Target: ribonuclease VapC, from bacteria.

Target sequence: MNGLSYLLDTNIIIGLLIGNPDAIARLAGIDSPSCAYSAITRMELLSFPDLTDVEAAFIRQLLEPMTYLAVSRAIEDSTIEFRQFHRVKLPDAIIAATAQTHGLQLLTLDKKLAARL

Starting nanobody, numbered sequentially along the chain: EVQLVESGGGLVQPGGSLRLSCAASGRLSDLPILAWYRQAPGKGRELVAGILKIDGTIYADSVKGRFTISRDNAKNTLYLQMNSLRPEDTAVYYCVARHFVVGRDAYDDGEPLDYWGQGTLVTVSS

Co-folded model of the target and the binder:
């Protein structure tokens, strides 16, 4: 937890893995120990049908130096409140609530989700 | 047309070294993942090592510390340096280029997720 500054959502991690220039630019100068990812992101990255062994290995290697943040009761309550004020789907609300609960800046390629924080 | 062409296989004694090369067309060398797989007689294909376009590397536990994957972007060539070879490393080695399935929406026009070379035989025997 010490030294965490950023929560990376699923789309920015996918962008990094595939070499998307916008994702790479967004992460310039940011080191992995300052980054976290949510339970939603973990599930989304590792649950793809036909995910191959090489892909899973690279995903796990990328995530290894980062901090995993599980869904706590505090995040659940924050998710409920966030959805009362924003019309977003539950996975996005959990990601936003995770960032808010831990005081992290959300890094995402989704401009609409970023604007709600 | 797209191609991956392996070379550098051969017969080597235990403890020896080989360097495998894979010439890739420019389009294939730009895919997110380049990898070496191997298939021993009577066994399935298994991942040996992989390298991301963004330079991350992974290795099977059985080859860590002995094998090194690398690439030369100017030559569109993937390499596998194999040191301290053992009889269990005997296999046909395949060069592979592939997409991430997690980015599948970008590759959804009937394009294969992966491309495989023809393979090069490595035999480790005294």

All structures and binding changes described here came from computational predictions for each variant, not from measurements.

## Round 1: I58N

Ile58, in the binder's CDR2, rested against Val54, Ala57 and Phe58 on a target helix. Judged against the template (the best design so far, here the starting nanobody), I58N was predicted to diminish binding and was dropped. Asparagine still reached target Ala57 and Phe58 but lost Val54, and its polar amide probably suited this nonpolar patch poorly.

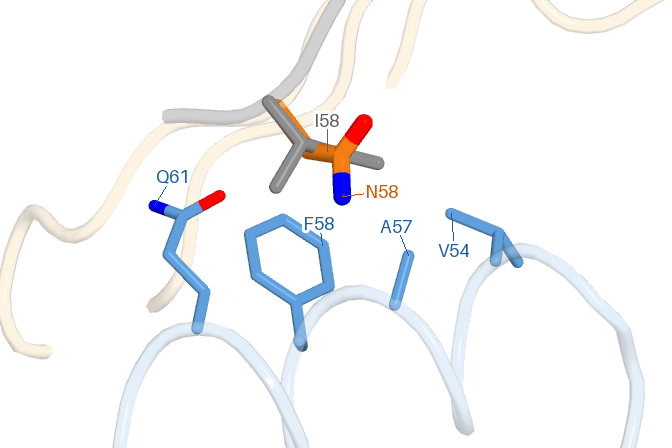
I58N beside target Val54, Ala57, Phe58 and Gln61, with the old side chain gray, the new one orange and target residues blue. Here and below, any dashes link polar atoms that lie close in one sampled model; the text counts only contacts that most of the models share.

## Round 2: V101L

Val101 in CDR3 touched target Phe48, Leu51 and Glu55, and its backbone hydrogen-bonded to Glu55. The binder with V101L roughly matched the template in predicted binding, so valine stayed. Leucine kept the hydrogen bond and lay against target Phe48 and Asp50, while binder Arg98 gained a salt bridge to Glu55. Either aliphatic side chain seemed acceptable with the backbone bond intact.

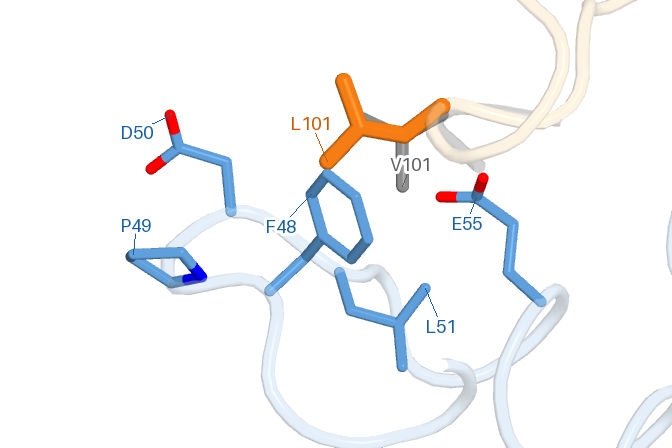
V101L with target Phe48, Asp50, Leu51 and Glu55.

## Round 3: P32D

Pro32 in CDR1 sat against target Ile18. P32D was predicted to enhance affinity and entered the template. Aspartate also touched Ile18. Elsewhere, binder Arg98 formed a salt bridge with target Glu55 and binder Leu47 reached target Asp53, although binder Ile58 and Phe100 lost some packing. Removing the rigid proline may have let the loops settle differently, since the local contact alone did not explain the gain.

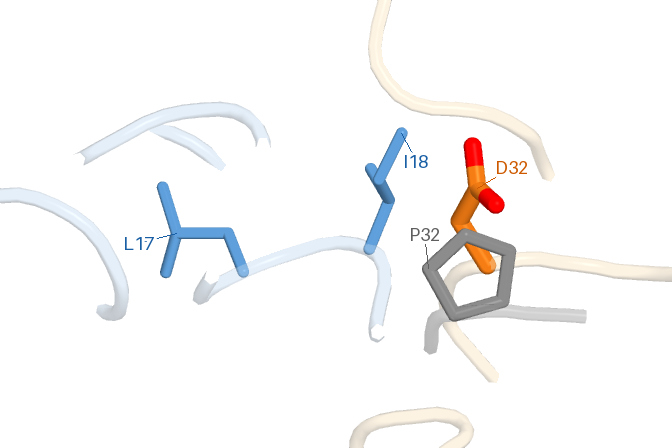
P32D near target Leu17 and Ile18.

## Round 4: A35L

Ala35 in CDR1 only grazed target Val54. The A35L variant was expected to bind less avidly than the template and was set aside. Leucine added no real contact, while binder Ile33 lost target Val54 and Glu55, and framework Tyr37 lost its hydrogen bond to target Asp53. The extra bulk probably displaced these neighbours.

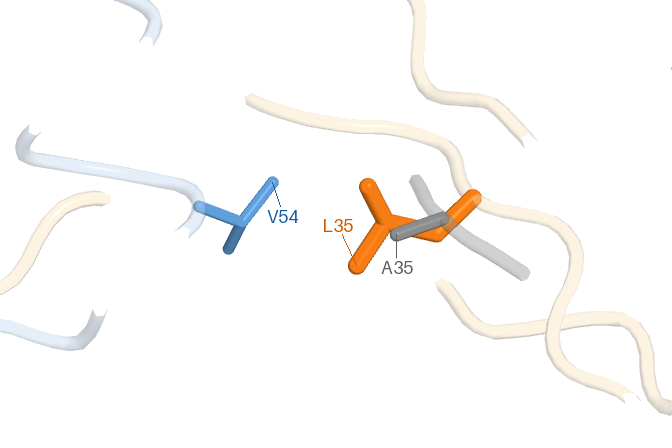
A35L near target Val54.

## Round 5: I58A

In the current template, binder Ile58 contacted target Phe58 and Gln61. The predicted outcome for I58A was a loss of affinity, and isoleucine was retained. Alanine reached only Phe58. Together with the asparagine result, this suggested that the position needed both size and nonpolar character to cover the helix.

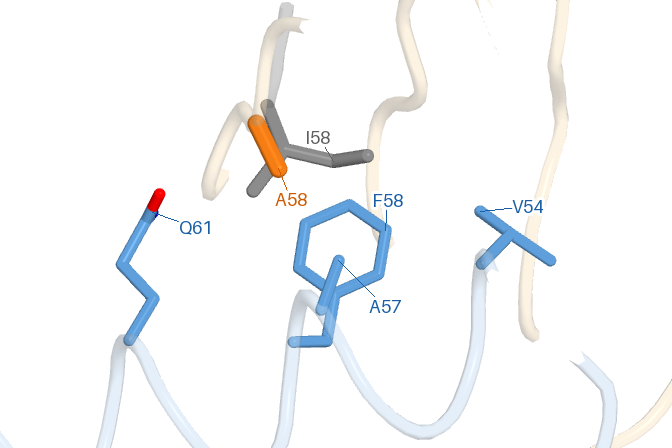
I58A with target Val54, Ala57, Phe58 and Gln61.

## Round 6: V101P

Binder Val101 lay against target Phe48, Asp50, Leu51 and Glu55, with its backbone bonded to Glu55. V101P was a predicted setback and was not kept. Proline held only Phe48, and new contacts from binder Arg98 and Leu113 to target Asp50 did not compensate. Proline has no backbone NH to donate, which likely explained the missing hydrogen bond.

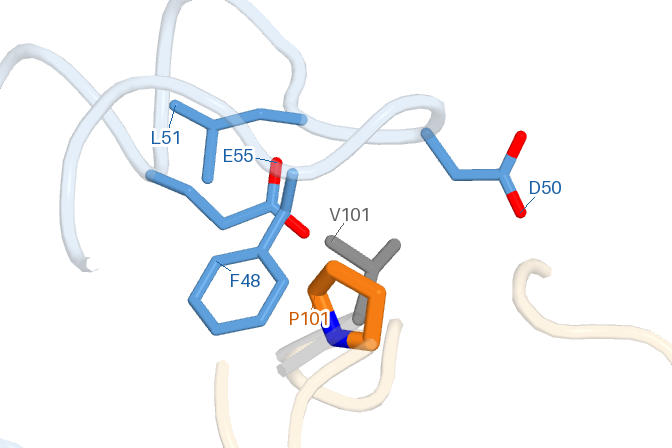
V101P with target Phe48, Asp50, Leu51 and Glu55.

## Round 7: K53M

Lys53 in CDR2 made marginal contact with target Ile18. Compared with the template, K53M diminished computed binding, so lysine remained. Methionine found no stable partner, although binder Ile54 gained contact with target Gly19 and binder Arg98 with target Glu55. The contacts offered no clear reason for the decline.

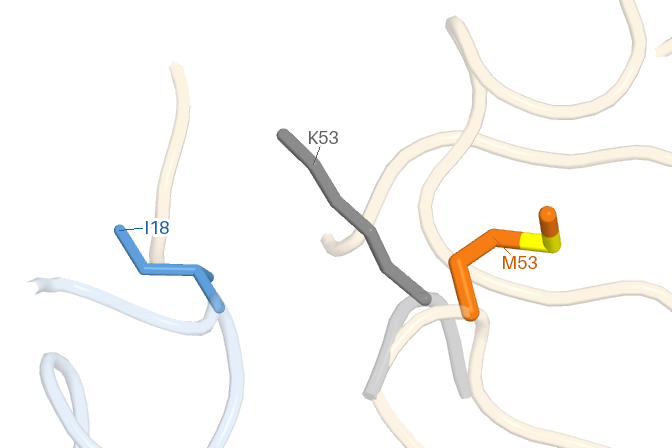
K53M near target Ile18.

## Round 8: D114E

Asp114 in CDR3 had no consistent contact with the target. The binder with D114E was predicted to outbind the template and replaced it. The longer glutamate just brushed target Thr52. Binder Lys53 gained a hydrogen bond to the backbone of target Ile18, and binder Arg98 and Phe100 settled against target Glu55 and Phe58, respectively, while binder Ile58 lost target Gln61. The benefit was probably indirect.

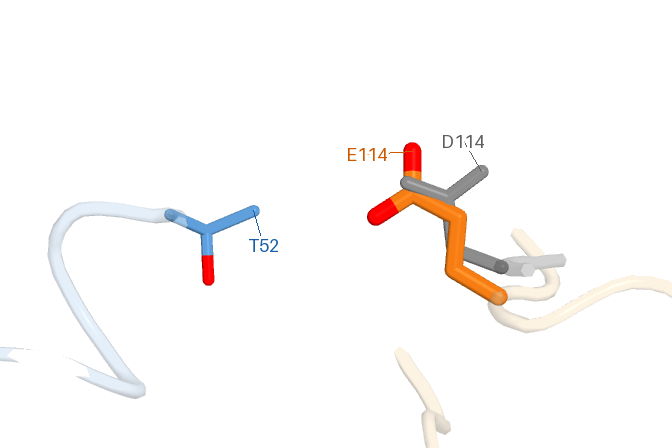
D114E near target Thr52.

## Round 9: F100Y

Phe100 in CDR3 nestled among target Leu17, Ile18, Glu55 and Phe58. F100Y was modelled as affinity-reducing and was discarded. Tyrosine hydrogen-bonded to the backbone of Leu17 but lost Phe58. Binder Asp32 and Lys53 both lost their hold on target Ile18, though binder Ile58 gained packing. Accommodating a hydroxyl in this largely nonpolar site may have cost more than the new bond returned.

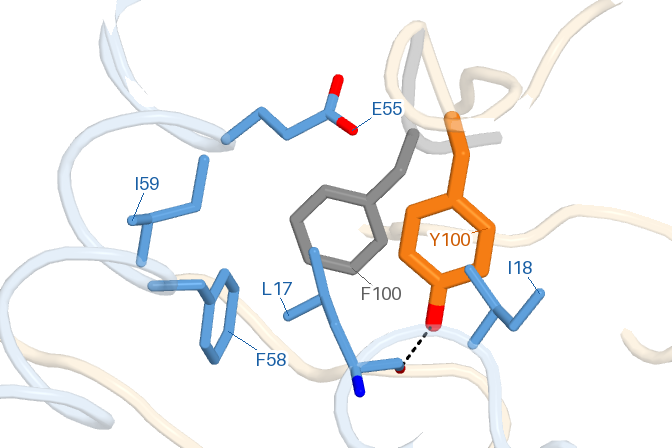
F100Y among target Leu17, Ile18, Glu55, Phe58 and Ile59.

## Round 10: D32V

Binder Asp32, introduced in round 3, touched target Ile18. The D32V variant was predicted to bind less avidly than the template, so aspartate stayed. Valine kept that contact, but the hydrogen bond from binder Lys53 to the Ile18 backbone disappeared. Aspartate had now outperformed two nonpolar residues, perhaps because it better supported the surrounding loops.

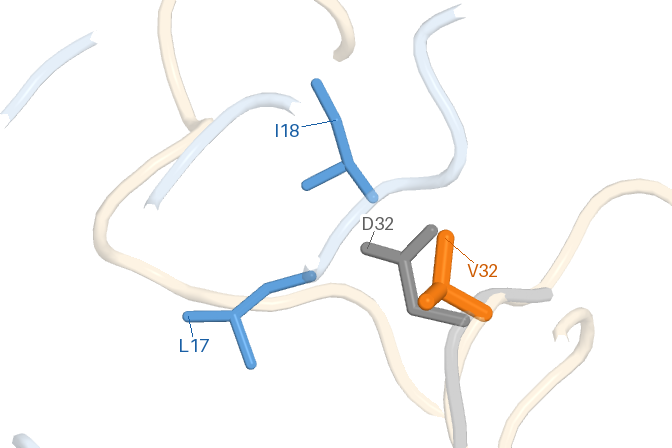
D32V near target Leu17 and Ile18.

## Round 11: V101P

V101P was tried again, now alongside Glu114. Here binder Val101 contacted target Phe48, Leu51 and Glu55 and retained its backbone bond to Glu55. The predicted outcome was a large loss of affinity, leaving the template unchanged. This time proline preserved all three packing contacts, but the hydrogen bond was again absent, strengthening the inference that this bond mattered.

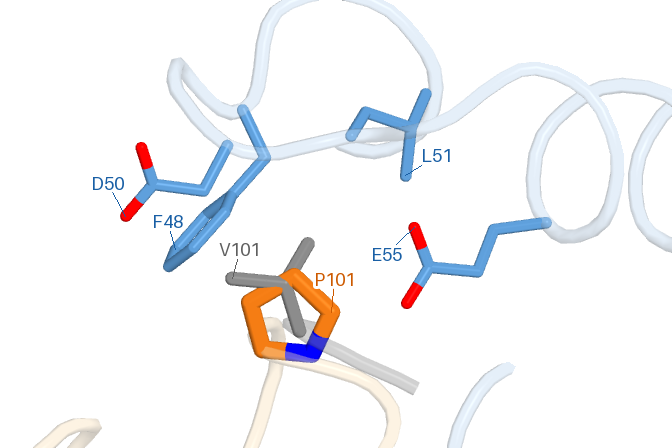
V101P beside target Phe48, Asp50, Leu51 and Glu55.

## Round 12: G56M

Gly56 in CDR2 only skimmed target Phe58 and Gln61. G56M was a predicted improvement and was carried forward. Methionine lay across target Phe58 and Leu62. Nearby, binder Leu52 reached target Leu17 and binder Ile54 reached target Leu16 and Ile24. The flexible, nonpolar side chain probably covered surface that glycine had left open, helping CDR2 seat more fully.

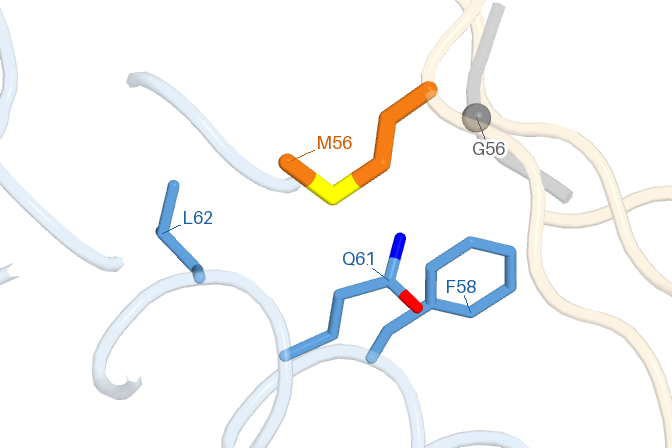
G56M with target Phe58, Gln61 and Leu62.

## Round 13: L52W

Leu52 in CDR2 bridged target Leu17 and Phe58. Judged against the template, L52W greatly diminished predicted binding and was rejected. Tryptophan added target Leu16 and Leu62 and a hydrogen bond to the Leu17 backbone. However, binder Asp32 lost target Ile18, and binder Ile54 lost target Leu16 and Ile24. The large ring apparently made its contacts at its neighbours' expense.

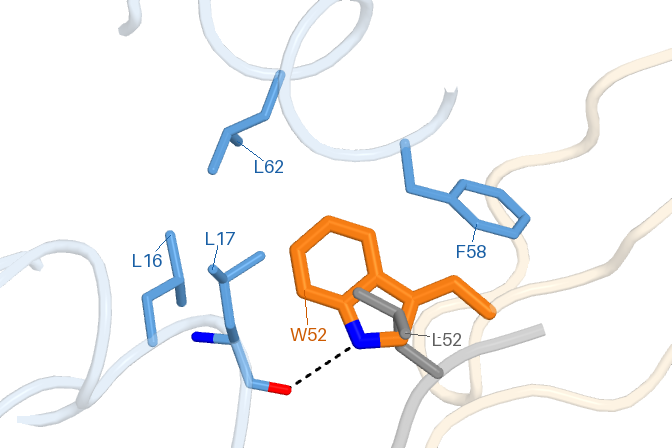
L52W among target Leu16, Leu17, Phe58 and Leu62.

## Round 14: L52F

L52F put a smaller aromatic ring in place of the same binder leucine, between target Leu17 and Phe58. This binder was predicted to underperform the template by a wide margin, and leucine stayed. Phenylalanine kept both contacts, but binder Asp32 and Phe100 lost target Ile18, and binder Ile54 lost target Ile24. Both aromatic results pointed to a space too tight for a rigid ring.

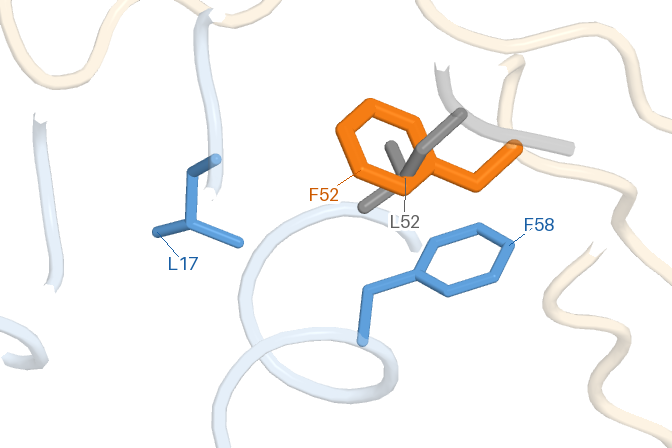
L52F with target Leu17 and Phe58.

## Round 15: H99F

His99 in CDR3 had only glancing contact with target Glu55. H99F was computed to be affinity-neutral and was not adopted. Phenylalanine was equally peripheral, and binder Arg98 lost contact with target Thr52. The side chain at position 99 seemed to contribute little to the interface.

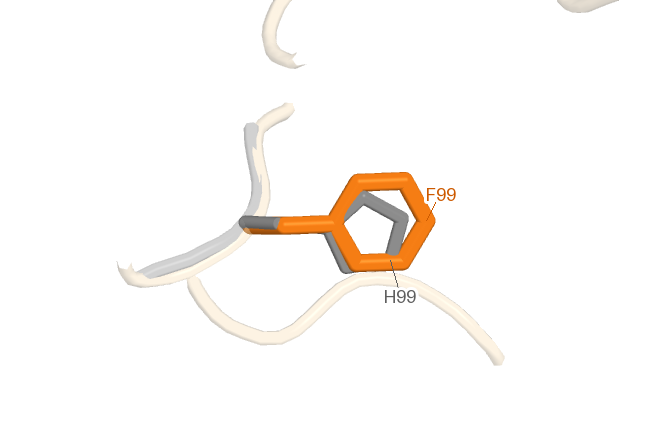
H99F, with no target residue close enough to be drawn.

## Round 16: V102F

Val102 in CDR3 leaned on target Ile14 and Phe48. The V102F variant was expected to bind about as well as the template, which kept valine. Phenylalanine additionally reached target Leu17, Ile18 and Ile59, but binder Phe100 lost target Phe58 and binder Arg98 lost target Thr52. The gains and losses may have cancelled.

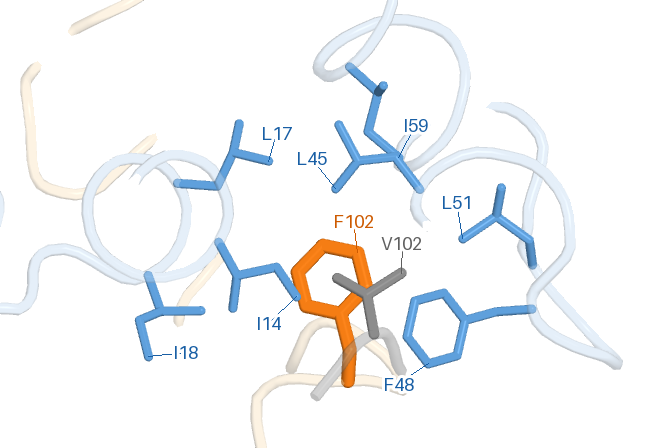
V102F among target Ile14, Leu17, Ile18, Phe48 and Ile59.

## Round 17: I58L

Binder Ile58 rested on target Phe58 and Gln61. I58L was predicted to be a wash, so isoleucine remained. Leucine touched target Ala57 and Phe58, while binder Met56 picked up Gln61. Unlike asparagine and alanine, leucine preserved the nonpolar bulk, which was probably why it was tolerated.

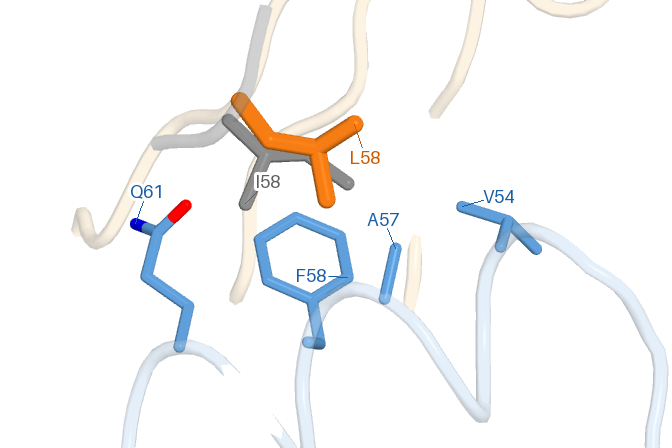
I58L with target Val54, Ala57, Phe58 and Gln61.

## Final design and target preferences

The best design combined P32D/G56M/D114E. Its predicted binding was far better than the starting nanobody's, and its interface was modelled with confidence.

Final sequence: EVQLVESGGGLVQPGGSLRLSCAASGRLSDLDILAWYRQAPGKGRELVAGILKIDMTIYADSVKGRFTISRDNAKNTLYLQMNSLRPEDTAVYYCVARHFVVGRDAYDDGEPLEYWGQGTLVTVSS

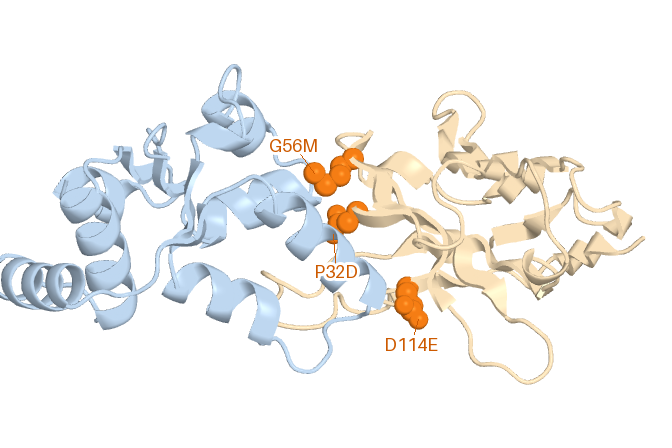
The final complex, with the target pale blue, the binder pale orange and the side chains of P32D/G56M/D114E as orange spheres.

The predictions favored nonpolar coverage of the target helices bearing Leu17, Ile18, Phe58 and Leu62. On the binder, that meant leucine at 52, methionine over glycine at 56, isoleucine or leucine at 58, phenylalanine at 100, and valine or phenylalanine at 102. Position 101 accepted valine or leucine, both able to donate a backbone hydrogen bond to target Glu55. Aspartate at 32, lysine at 53 and glutamate at 114 were also preferred, possibly for indirect reasons. Binder Tyr37, Thr57 and Arg98 made polar links to target Asp53, Gln61 and Glu55, respectively, but were never varied.

The predictions disfavored proline at binder position 101 and aromatic rings at 52 most strongly, followed by leucine at 35, tyrosine at 100, proline or valine at 32, and small or polar residues at 58. Extra contacts from one side chain tended not to help when its neighbours lost theirs.